# Substitutions in a nanobody against a chemosensory protein

The target is a chemosensory protein from Ditrysia.

Target sequence: MRSWLICLCVLTVVVTCHSQAPNRYENFNADAIIQNDRILLAYYKCVMDKGPCTRDGKNFKRVLPETLATACGRCNPKQKTIVRKLLLGIRSKSEPRFLELLDKYNPDRSNRDALYAFLVTGN

Starting nanobody, numbered sequentially: EVQLVESGGGLVQPGRSLTLSCAASGFTSSLYTMGWYRQAPGKQRELVAAILEDLTYYADSVKGRFTISRDNAKNSIYLQMNSLRPEDTALYYCAAIDLLTGNRYWGQGTQVTVSS

Modelled complex:
């Protein structure tokens, strides 16, 4: 067997072991989004399949099921800030839209008390 | 400048009630949460209750005994503390978090002492 075949297997294993999900939305400018009603609505439409998604919108949409089910239990501090701002921004503009988002991504309503605690406490 | 001013603390017997008040001023944001923290001697400050619009949170140790409320016209929150226990003895701080900036603001604290 050639020795570079062994190195390739090791590199593949190392890449797999170090391939943690990147913090894909830590560069997300939540403040700019929530301060502009048109941009905030576009993000809501993206995650609700009612409009196109930017790259950042797709990244946020992808994490919504786990985020809502765990009440951001696996979020780091930057992710907690981003998620809280976006969800409360949506709720502040329209509670019906916020509830529709929750029903789409958390239809079994699991962990809703913890989700509201996460939103309300600012922790 | 953001200011939080607490009142209503005191010495009470176990089983009695107190109401804490906190008046807020100087906020320019419409998206902020307010709440009550407490710190007993030698312990870490802990969240007791919080309110954001019509949403509330309570620590398990106070559920069913304490009620947080908000008067938006007065920009004030209240903590109704019923069935007080000696372990509720602490310095109670009003707190606010500006959810747009992440800045946290604290009042001076008001002492609650529950002693027979």
């Amino acid at each position: 067997m050639r020795s570079w075949l062994i190195c390739l297997c090791v590199l593949t294993v190392v890449v797999t072991c170090h391939s943690q999900a990147p913090n894909r939305y830590e560069n997300f400018n939540a403040d700019a989004i929530i301060q502009n009603d048109r941009i905030l609505l576009a993000y809501y439409k993206c995650v609700m399949d009612k409009g196109p998604c930017t790259r950042d919108g797709k990244n946020f949409k992808r994490v919504l099921p786990e985020t809502l089910a765990t009440a951001c239990g696996r979020c780091n501090p930057k992710q907690k800030t981003i998620v809280r701002k976006l969800l409360l921004g949506i709720r502040s503009k329209s509670e019906p839209r916020f509830l529709e988002l929750l029903d789409k991504y958390n239809p079994d309503r699991s962990n809703r008390d913890a989700l509201y605690a996460f939103l309300v406490t600012g922790n | 400048e953001v200011q939080l001013v607490e009142s209503g603390g005191g010495l009470v017997q176990p089983g009695r009630s107190l109401t804490l008040s906190c008046a807020a001023s100087g906020f320019t944001s419409s998206l902020y949460t307010m709440g009550w923290y407490r710190q007993a001697p030698g312990k870490q400050r802990e969240l007791v209750a919080a309110i954001l619009e019509d949403l509330t949170y309570y620590a398990d140790s106070v559920k069913g005994r304490f009620t947080i409320s908000r008067d938006n016209a007065k920009n004030s929150i209240y903590l109704q503390m019923n069935s007080l226990r000696p372990e509720d003895t602490a310095l109670y701080y009003c707190a606010a978090i500006d959810l747009l900036t992440g800045n946290r603001y604290w009042g001076q604290g008001t002492q609650v002492t529950v002693s027979s």

All structures and binding effects here are computed predictions, not measurements.

## Mutant 1

In the nanobody, E53 forms a salt bridge with target R91, while T56 and L99 only graze the target. E53R/T56I/L99H yields a binder predicted to grip far less firmly than the start, which remains the working design. H99 meets target L88, but the bridge is gone, and R53 may be repelled by R91.

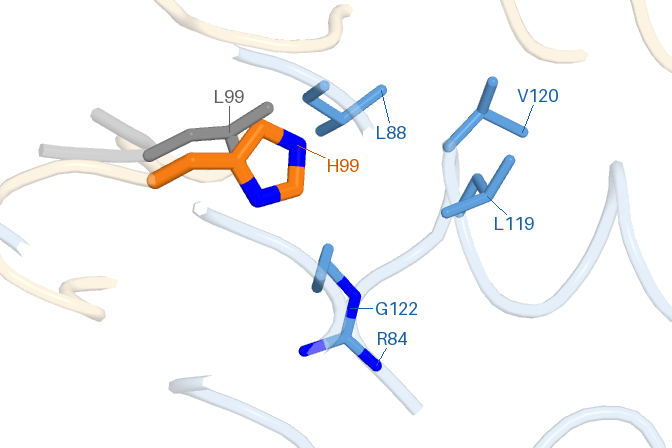
L99H near target R84 and L88, with the old side chain gray, the new one orange and target residues blue. These views use one predicted model apiece and draw its polar contacts as dashes; the text goes by what most predictions agree on, which may be fewer bonds.

## Mutant 2

The binder is altered by L31F/L55M, where L31 brushes target L88 and L55 lies against target R91, Y116 and V120. Its predicted grip is about the same, and neither substitution is kept. F31 leans more fully on L88 and M55 keeps leucine's partners, suggesting that both sites accept another hydrophobic shape.

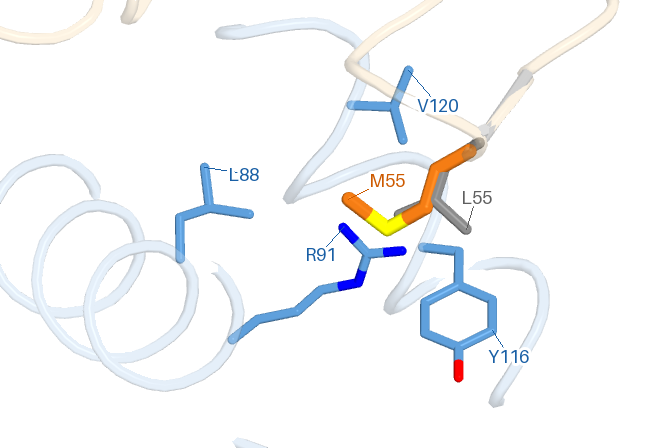
L55M beside target R91, Y116 and V120.

## Mutant 3

L31I/L52R/Y57R changes L31 and two CDR2 contacts: L52 on target L88 and V120, and Y57 on target A117, V120 and T121. Against the working design, the prediction is far worse. No reliable pose emerges, plausibly because arginines are costly to bury on this largely nonpolar surface.

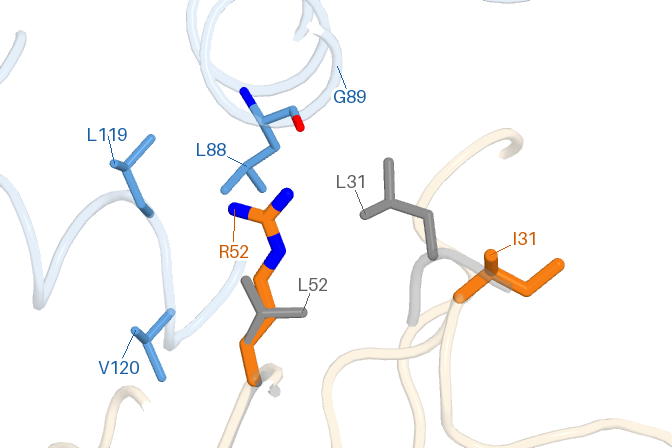
L31I/L52R laid onto the earlier design's pose, near target L88 and V120.

## Mutant 4

Binder D54 pairs with target R91 close to the like-charged target E95, Y57 covers target T121, and I97 just reaches it. D54I/Y57R/I97Y gives a binder expected to hold far less firmly than the working design. It cannot be placed with confidence, though Y57R, shared with the previous mutant, is a suspect.

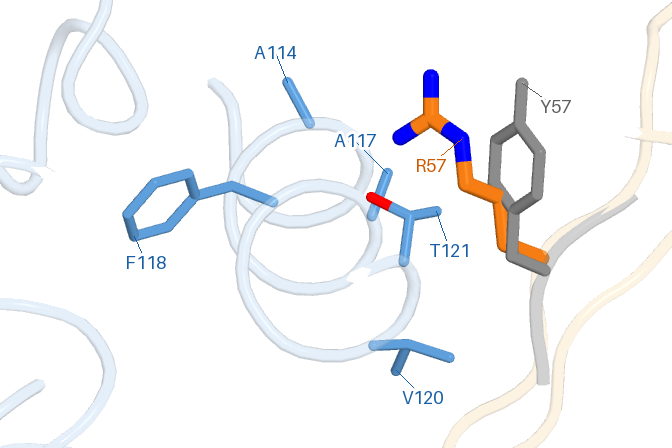
Y57R laid onto the earlier design's pose, near target A117, V120 and T121.

## Mutant 5

D54W/L55Y/Y57V/L100Y alters the CDR2 residues facing target R91 and V120, along with L100, which touches target I34 and hydrogen-bonds through its backbone to target K85. The modelled grip is greatly loosened. With the pose uncertain, contacts cannot say why, although the new aromatics may crowd the interface.

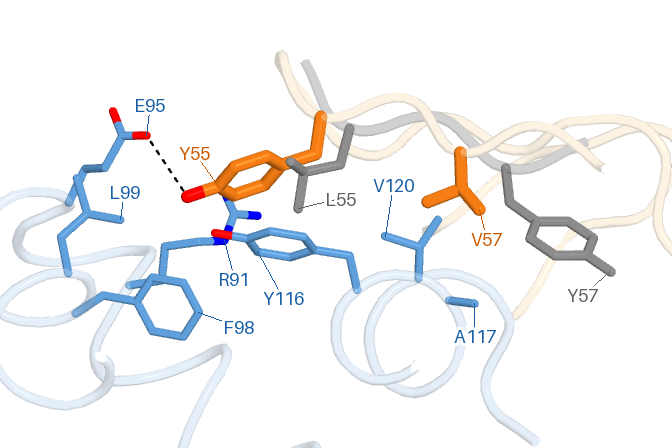
L55Y/Y57V with target R91, Y116, A117 and V120.

## Mutant 6

L31Q/L52V replaces two binder leucines at target L88, of which L52 also rests on target V120. The prediction is worse than for the working design. V52 keeps both partners and binder E53 gains a hydrogen bond to target S92, but Q31 makes no lasting contact. Thinner hydrophobic cover over L88 is a likely cost.

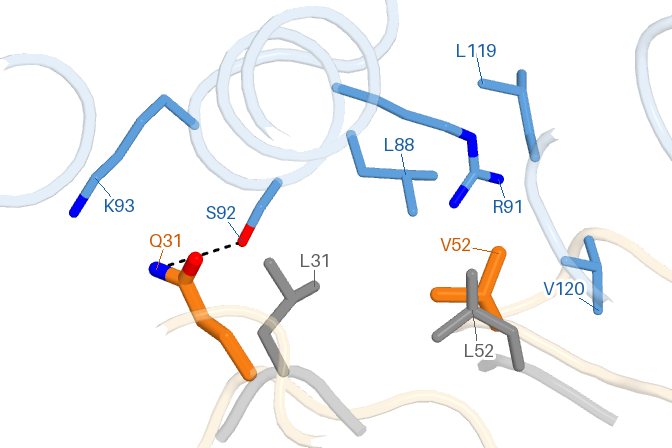
L31Q/L52V around target L88, S92 and V120.

## Mutant 7

Binder E53 bridges to target R91, while T56 and I97 skim target V120 and T121, respectively. E53G/T56I/I97F yields a weaker predicted grip than the working design's. F97 settles on target G122 and binder L99 on target R84, but L52 leaves V120, and both 53 and 54 lose their bridges to R91. The CDR2 losses probably outweigh the CDR3 gains.

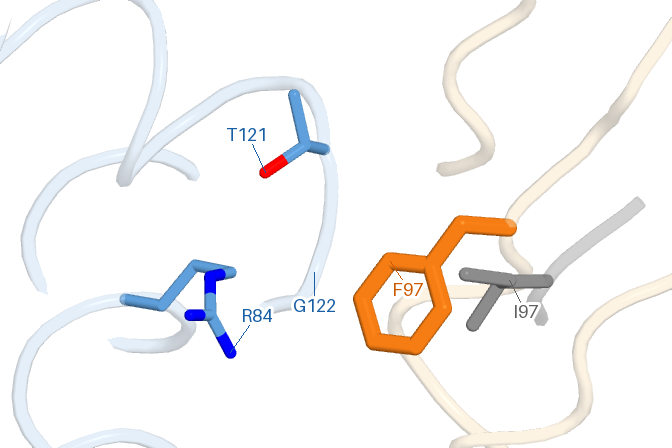
I97F with target R84, T121 and G122.

## Mutant 8

The binder is altered by S30D/L55M/L99H/G102Q. Beforehand, S30 and G102 have no stable partner, L55 sits on target R91, Y116 and V120, and L99 grazes target R84, K85, L88 and G122. The predicted grip tightens, and this becomes the working design.

H99 now packs against R84 and L88, Q102 reaches target T81, M55 keeps the same neighbours, and D30 stays free. Fuller CDR3 packing is the likeliest explanation, though no substitution is isolated.

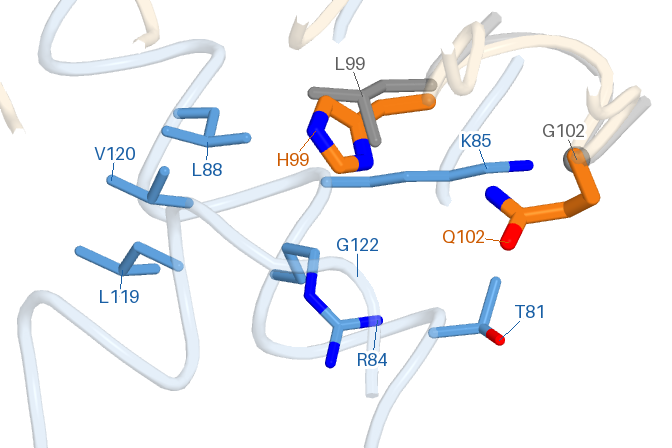
L99H/G102Q beside target T81, R84 and L88.

## Mutant 9

L31I/L52R/D54E/Y57N changes the binder leucines now both resting on target L88, the aspartate paired with target R91, and the tyrosine over target A117 and T121. Compared with the new working design, the computed result is far worse. There is no trustworthy pose; charged and polar groups at 52 and 57 presumably replace hydrophobic packing poorly.

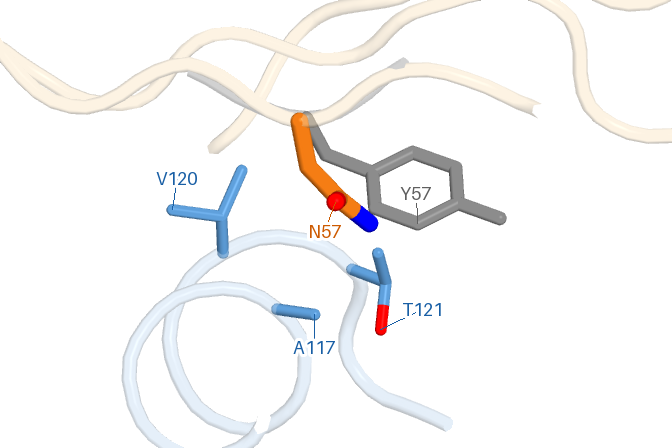
Y57N laid onto the earlier design's pose, near target A117, V120 and T121.

## Mutant 10

Binder A50 lightly touches target V120, as I97 does target T121 and G122. A50Y/I97S produces a binder predicted to hold far less firmly than the working design. Its placement is unresolved, so I can only suspect that tyrosine overfills the space at 50.

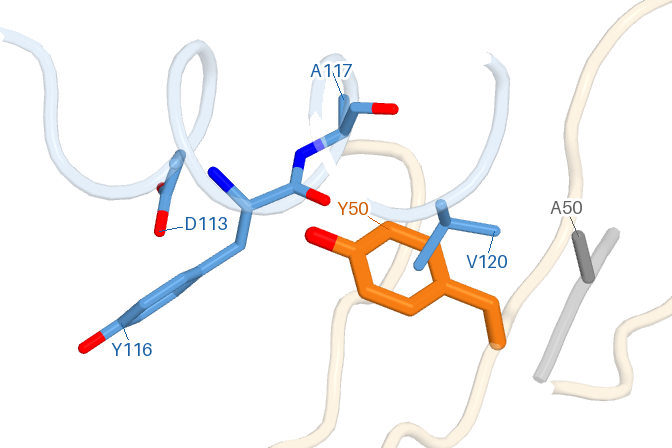
A50Y near target Y116, A117 and V120.

## Mutant 11

M55L/Y57L/L100V reverts the binder methionine on target R91, Y116 and V120, and shrinks Y57, on target A117 and T121, and L100, on target I34 and K85. The expected grip loosens sharply. L55 keeps its partners, but L57 and framework L47 both lose T121, and V100 gives up the I34 packing and the K85 backbone bond. The smaller side chains seem to lack the reach.

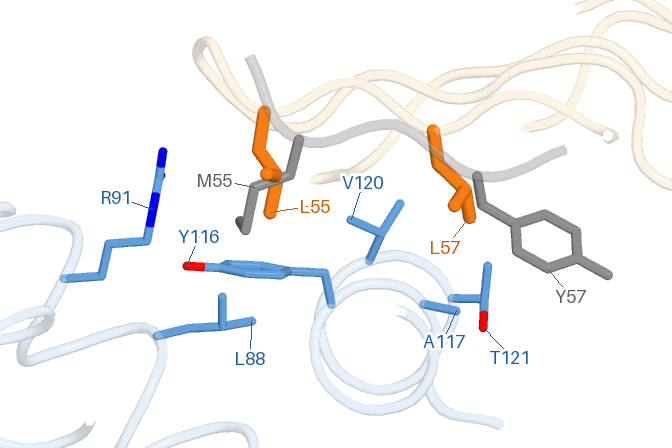
M55L/Y57L with target Y116, A117, V120 and T121.

## Mutant 12

H99W/R104T replaces the binder histidine on target R84 and L88, and the arginine that hydrogen-bonds to target N123 and the G122 backbone. The prediction is far worse than for the working design. W99 exchanges R84 for target I34, binder L31 comes off L88, and T104 finds no steady partner. Either the lost hydrogen bonds or the indole's bulk could be responsible.

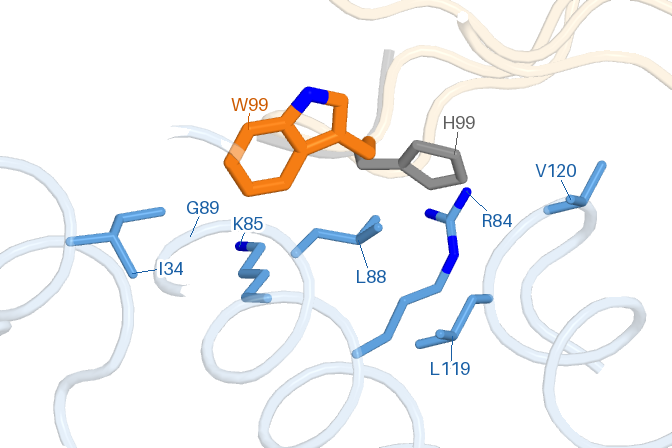
H99W among target I34, R84 and L88.

## Mutant 13

Binder L52 rests on target L88, D54 pairs with target R91, and I97 skims target T121 and G122. L52Y/D54G/I97N yields a far weaker modelled grip than the working design's. Without a dependable pose the substitutions cannot be separated, although tyrosine may be too large at 52.

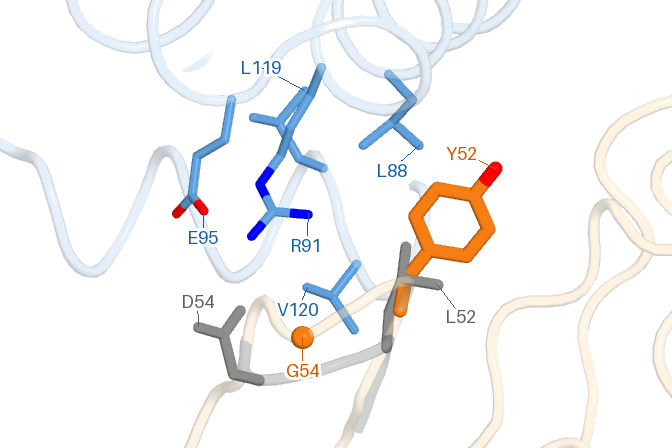
L52Y/D54G near target L88, R91 and E95.

## Mutant 14

The binder is altered by T33S/D54G. T33 touches target V120 and hydrogen-bonds to its backbone, while D54 lies near both target R91 and E95. The predicted grip is tightened, and the working design takes both substitutions.

S33 preserves threonine's contacts. G54 gives up the salt bridge, but binder E53 now lies against R91, and M55 extends to target F98 and L119. Glycine may relieve repulsion from E95 and let the loop seat methionine more deeply, though serine could also contribute.

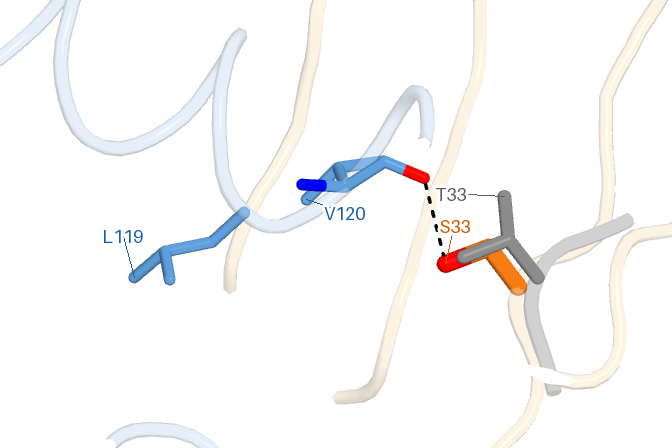
T33S beside target L119 and V120.

## Mutant 15

L31D/E53Q/Y57K/L100Y changes the binder's contacts with target L88, R91, the A117 and T121 patch, and K85, respectively. Set against the working design, it is predicted to be far worse. Q53 hydrogen-bonds to R91 and Y100 meets target I34, but D31 disengages and K57 loses T121. Hydrogen bonds from binder H99 and R104 to target L119 and N123 also go, and the gains apparently cannot compensate.

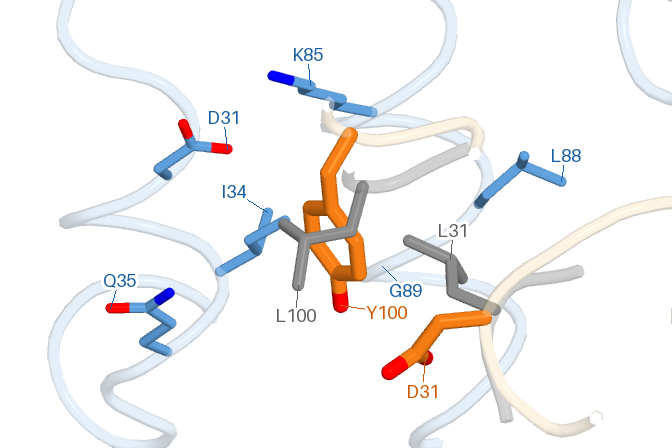
L31D/L100Y near target I34, K85 and L88.

## Mutant 16

Binder L31 lies on target L88, and G54 scarcely reaches target R91. L31R/G54D gives a binder expected to grip far less firmly than the working design. The R91 salt bridge returns and binder K63 forms another with target D113, yet R31 leaves L88, M55 loses target F98 and L119, and Y57 loses target T121. This mirrors mutant 14, supporting the idea that glycine at 54 helps seat M55.

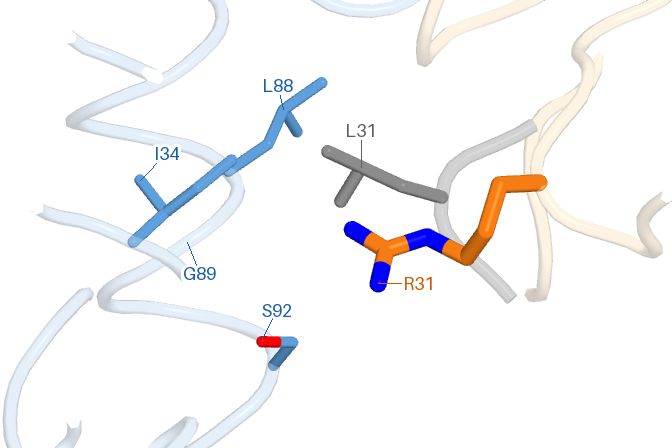
L31R with target L88, G89 and S92.

## Mutant 17

Y32I/M34L/E53S/I97Y alters two CDR1 residues with no steady target contact, plus binder E53, on target R91, and I97, which skims target V120 to G122. The predicted grip stays about as it was, and the working design is unchanged. S53 makes a backbone hydrogen bond to R91 and Y97 covers G122, perhaps offsetting the lost bonds from binder H99 and R104 to target L119 and N123.

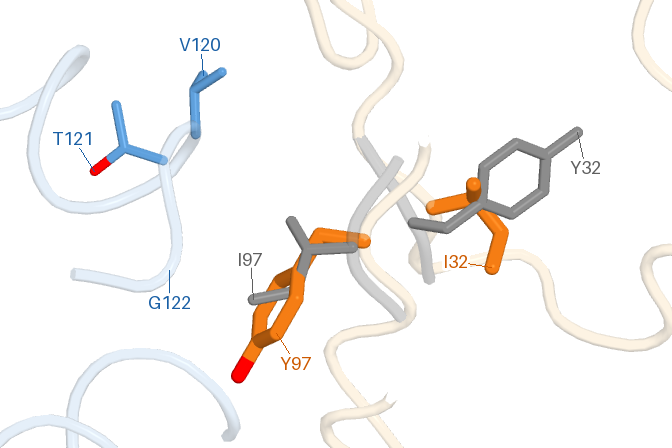
Y32I/I97Y with target V120, T121 and G122.

## Mutant 18

M55I/H99Y/L100I/Q102I changes a broad stretch of the interface. Binder M55 nestles among target R91, F98, Y116, L119 and V120, and H99 lies on target R84 and L88 while bonding to the L119 and V120 backbone. L100 bonds to target K85, which Q102 brushes. The prediction falls far below the working design, with no credible pose. Branched isoleucine may fit poorly at 55, and tyrosine is unlikely to reproduce histidine's hydrogen-bond geometry.

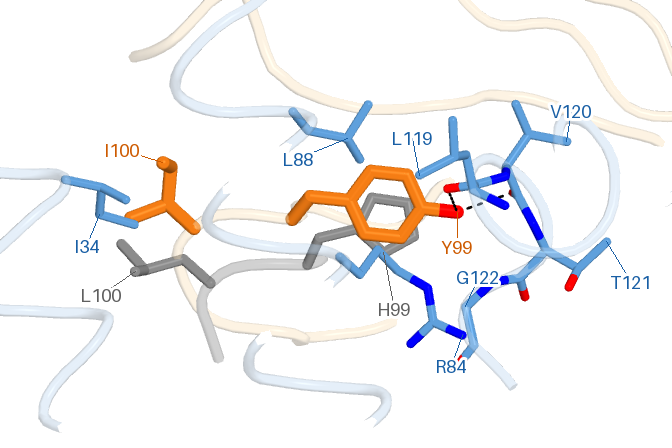
H99Y/L100I among target I34, R84, L88 and L119.

## Mutant 19

Binder M34 has no stable target contact, E53 lies against target R91, and T56 grazes target Y116 and V120. M34L/E53G/T56I yields a binder predicted to grip more firmly than the working design, and it is kept.

L34 stays off the target, I56 still only grazes it, and both G53 and M55 ease away from R91. The contacts do not explain the gain; a second glycine might relax the loop. E53G/T56I fares worse in mutant 7, alongside D54 and F97, so context seems to matter.

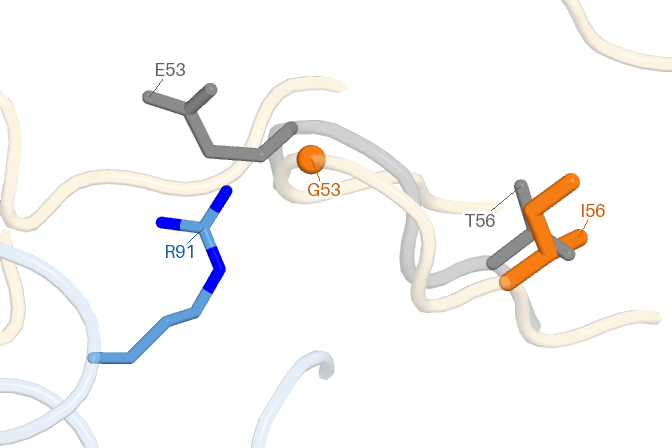
E53G/T56I near target R91.

## The final design and what the target wants

Mutant 19 is the best design overall, predicted to bind far better than the start, with a confidently modelled interface. It carries S30D/T33S/M34L/E53G/D54G/L55M/T56I/L99H/G102Q.

Final sequence: EVQLVESGGGLVQPGRSLTLSCAASGFTSDLYSLGWYRQAPGKQRELVAAILGGMIYYADSVKGRFTISRDNAKNSIYLQMNSLRPEDTALYYCAAIDHLTQNRYWGQGTQVTVSS

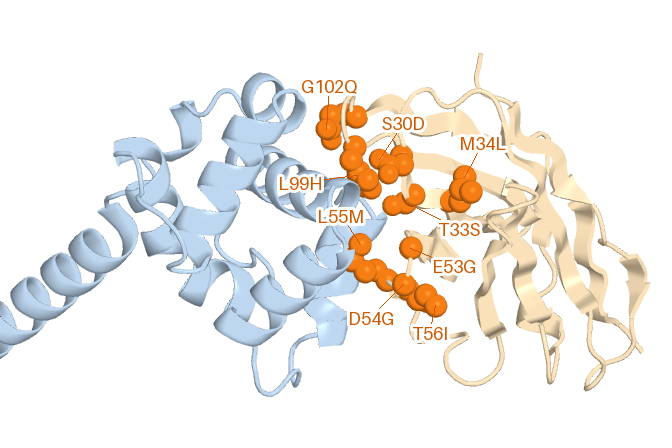
The final complex, with the target pale blue, the binder pale orange and side chains that differ from the start as orange spheres.

The predictions favor hydrophobic cover over the target's helices: binder L52 on target L88, a flexible M55 against target F98, Y116, L119 and V120, and an aromatic Y57 over target A117 and T121, assisted by framework L47. Binder L100 adds packing against target I34 and a backbone bond to target K85.

They also favor hydrogen bonds to the target's C-terminal stretch. These come from a small hydroxyl at binder 33 to the V120 backbone, from H99 to the L119 backbone while its ring lies on target R84 and L88, and from the long R104 to N123 and the T121 backbone. Salt bridges to target R91 appear dispensable, since the best design has glycines at 53 and 54.

The predictions disfavor polar or charged residues at binder 31, charge at 52 or 57, arginine at 53, bulk at 50, and shorter side chains at 57, 100 or 104. Each of these cautions is an inference from mutants carrying several substitutions.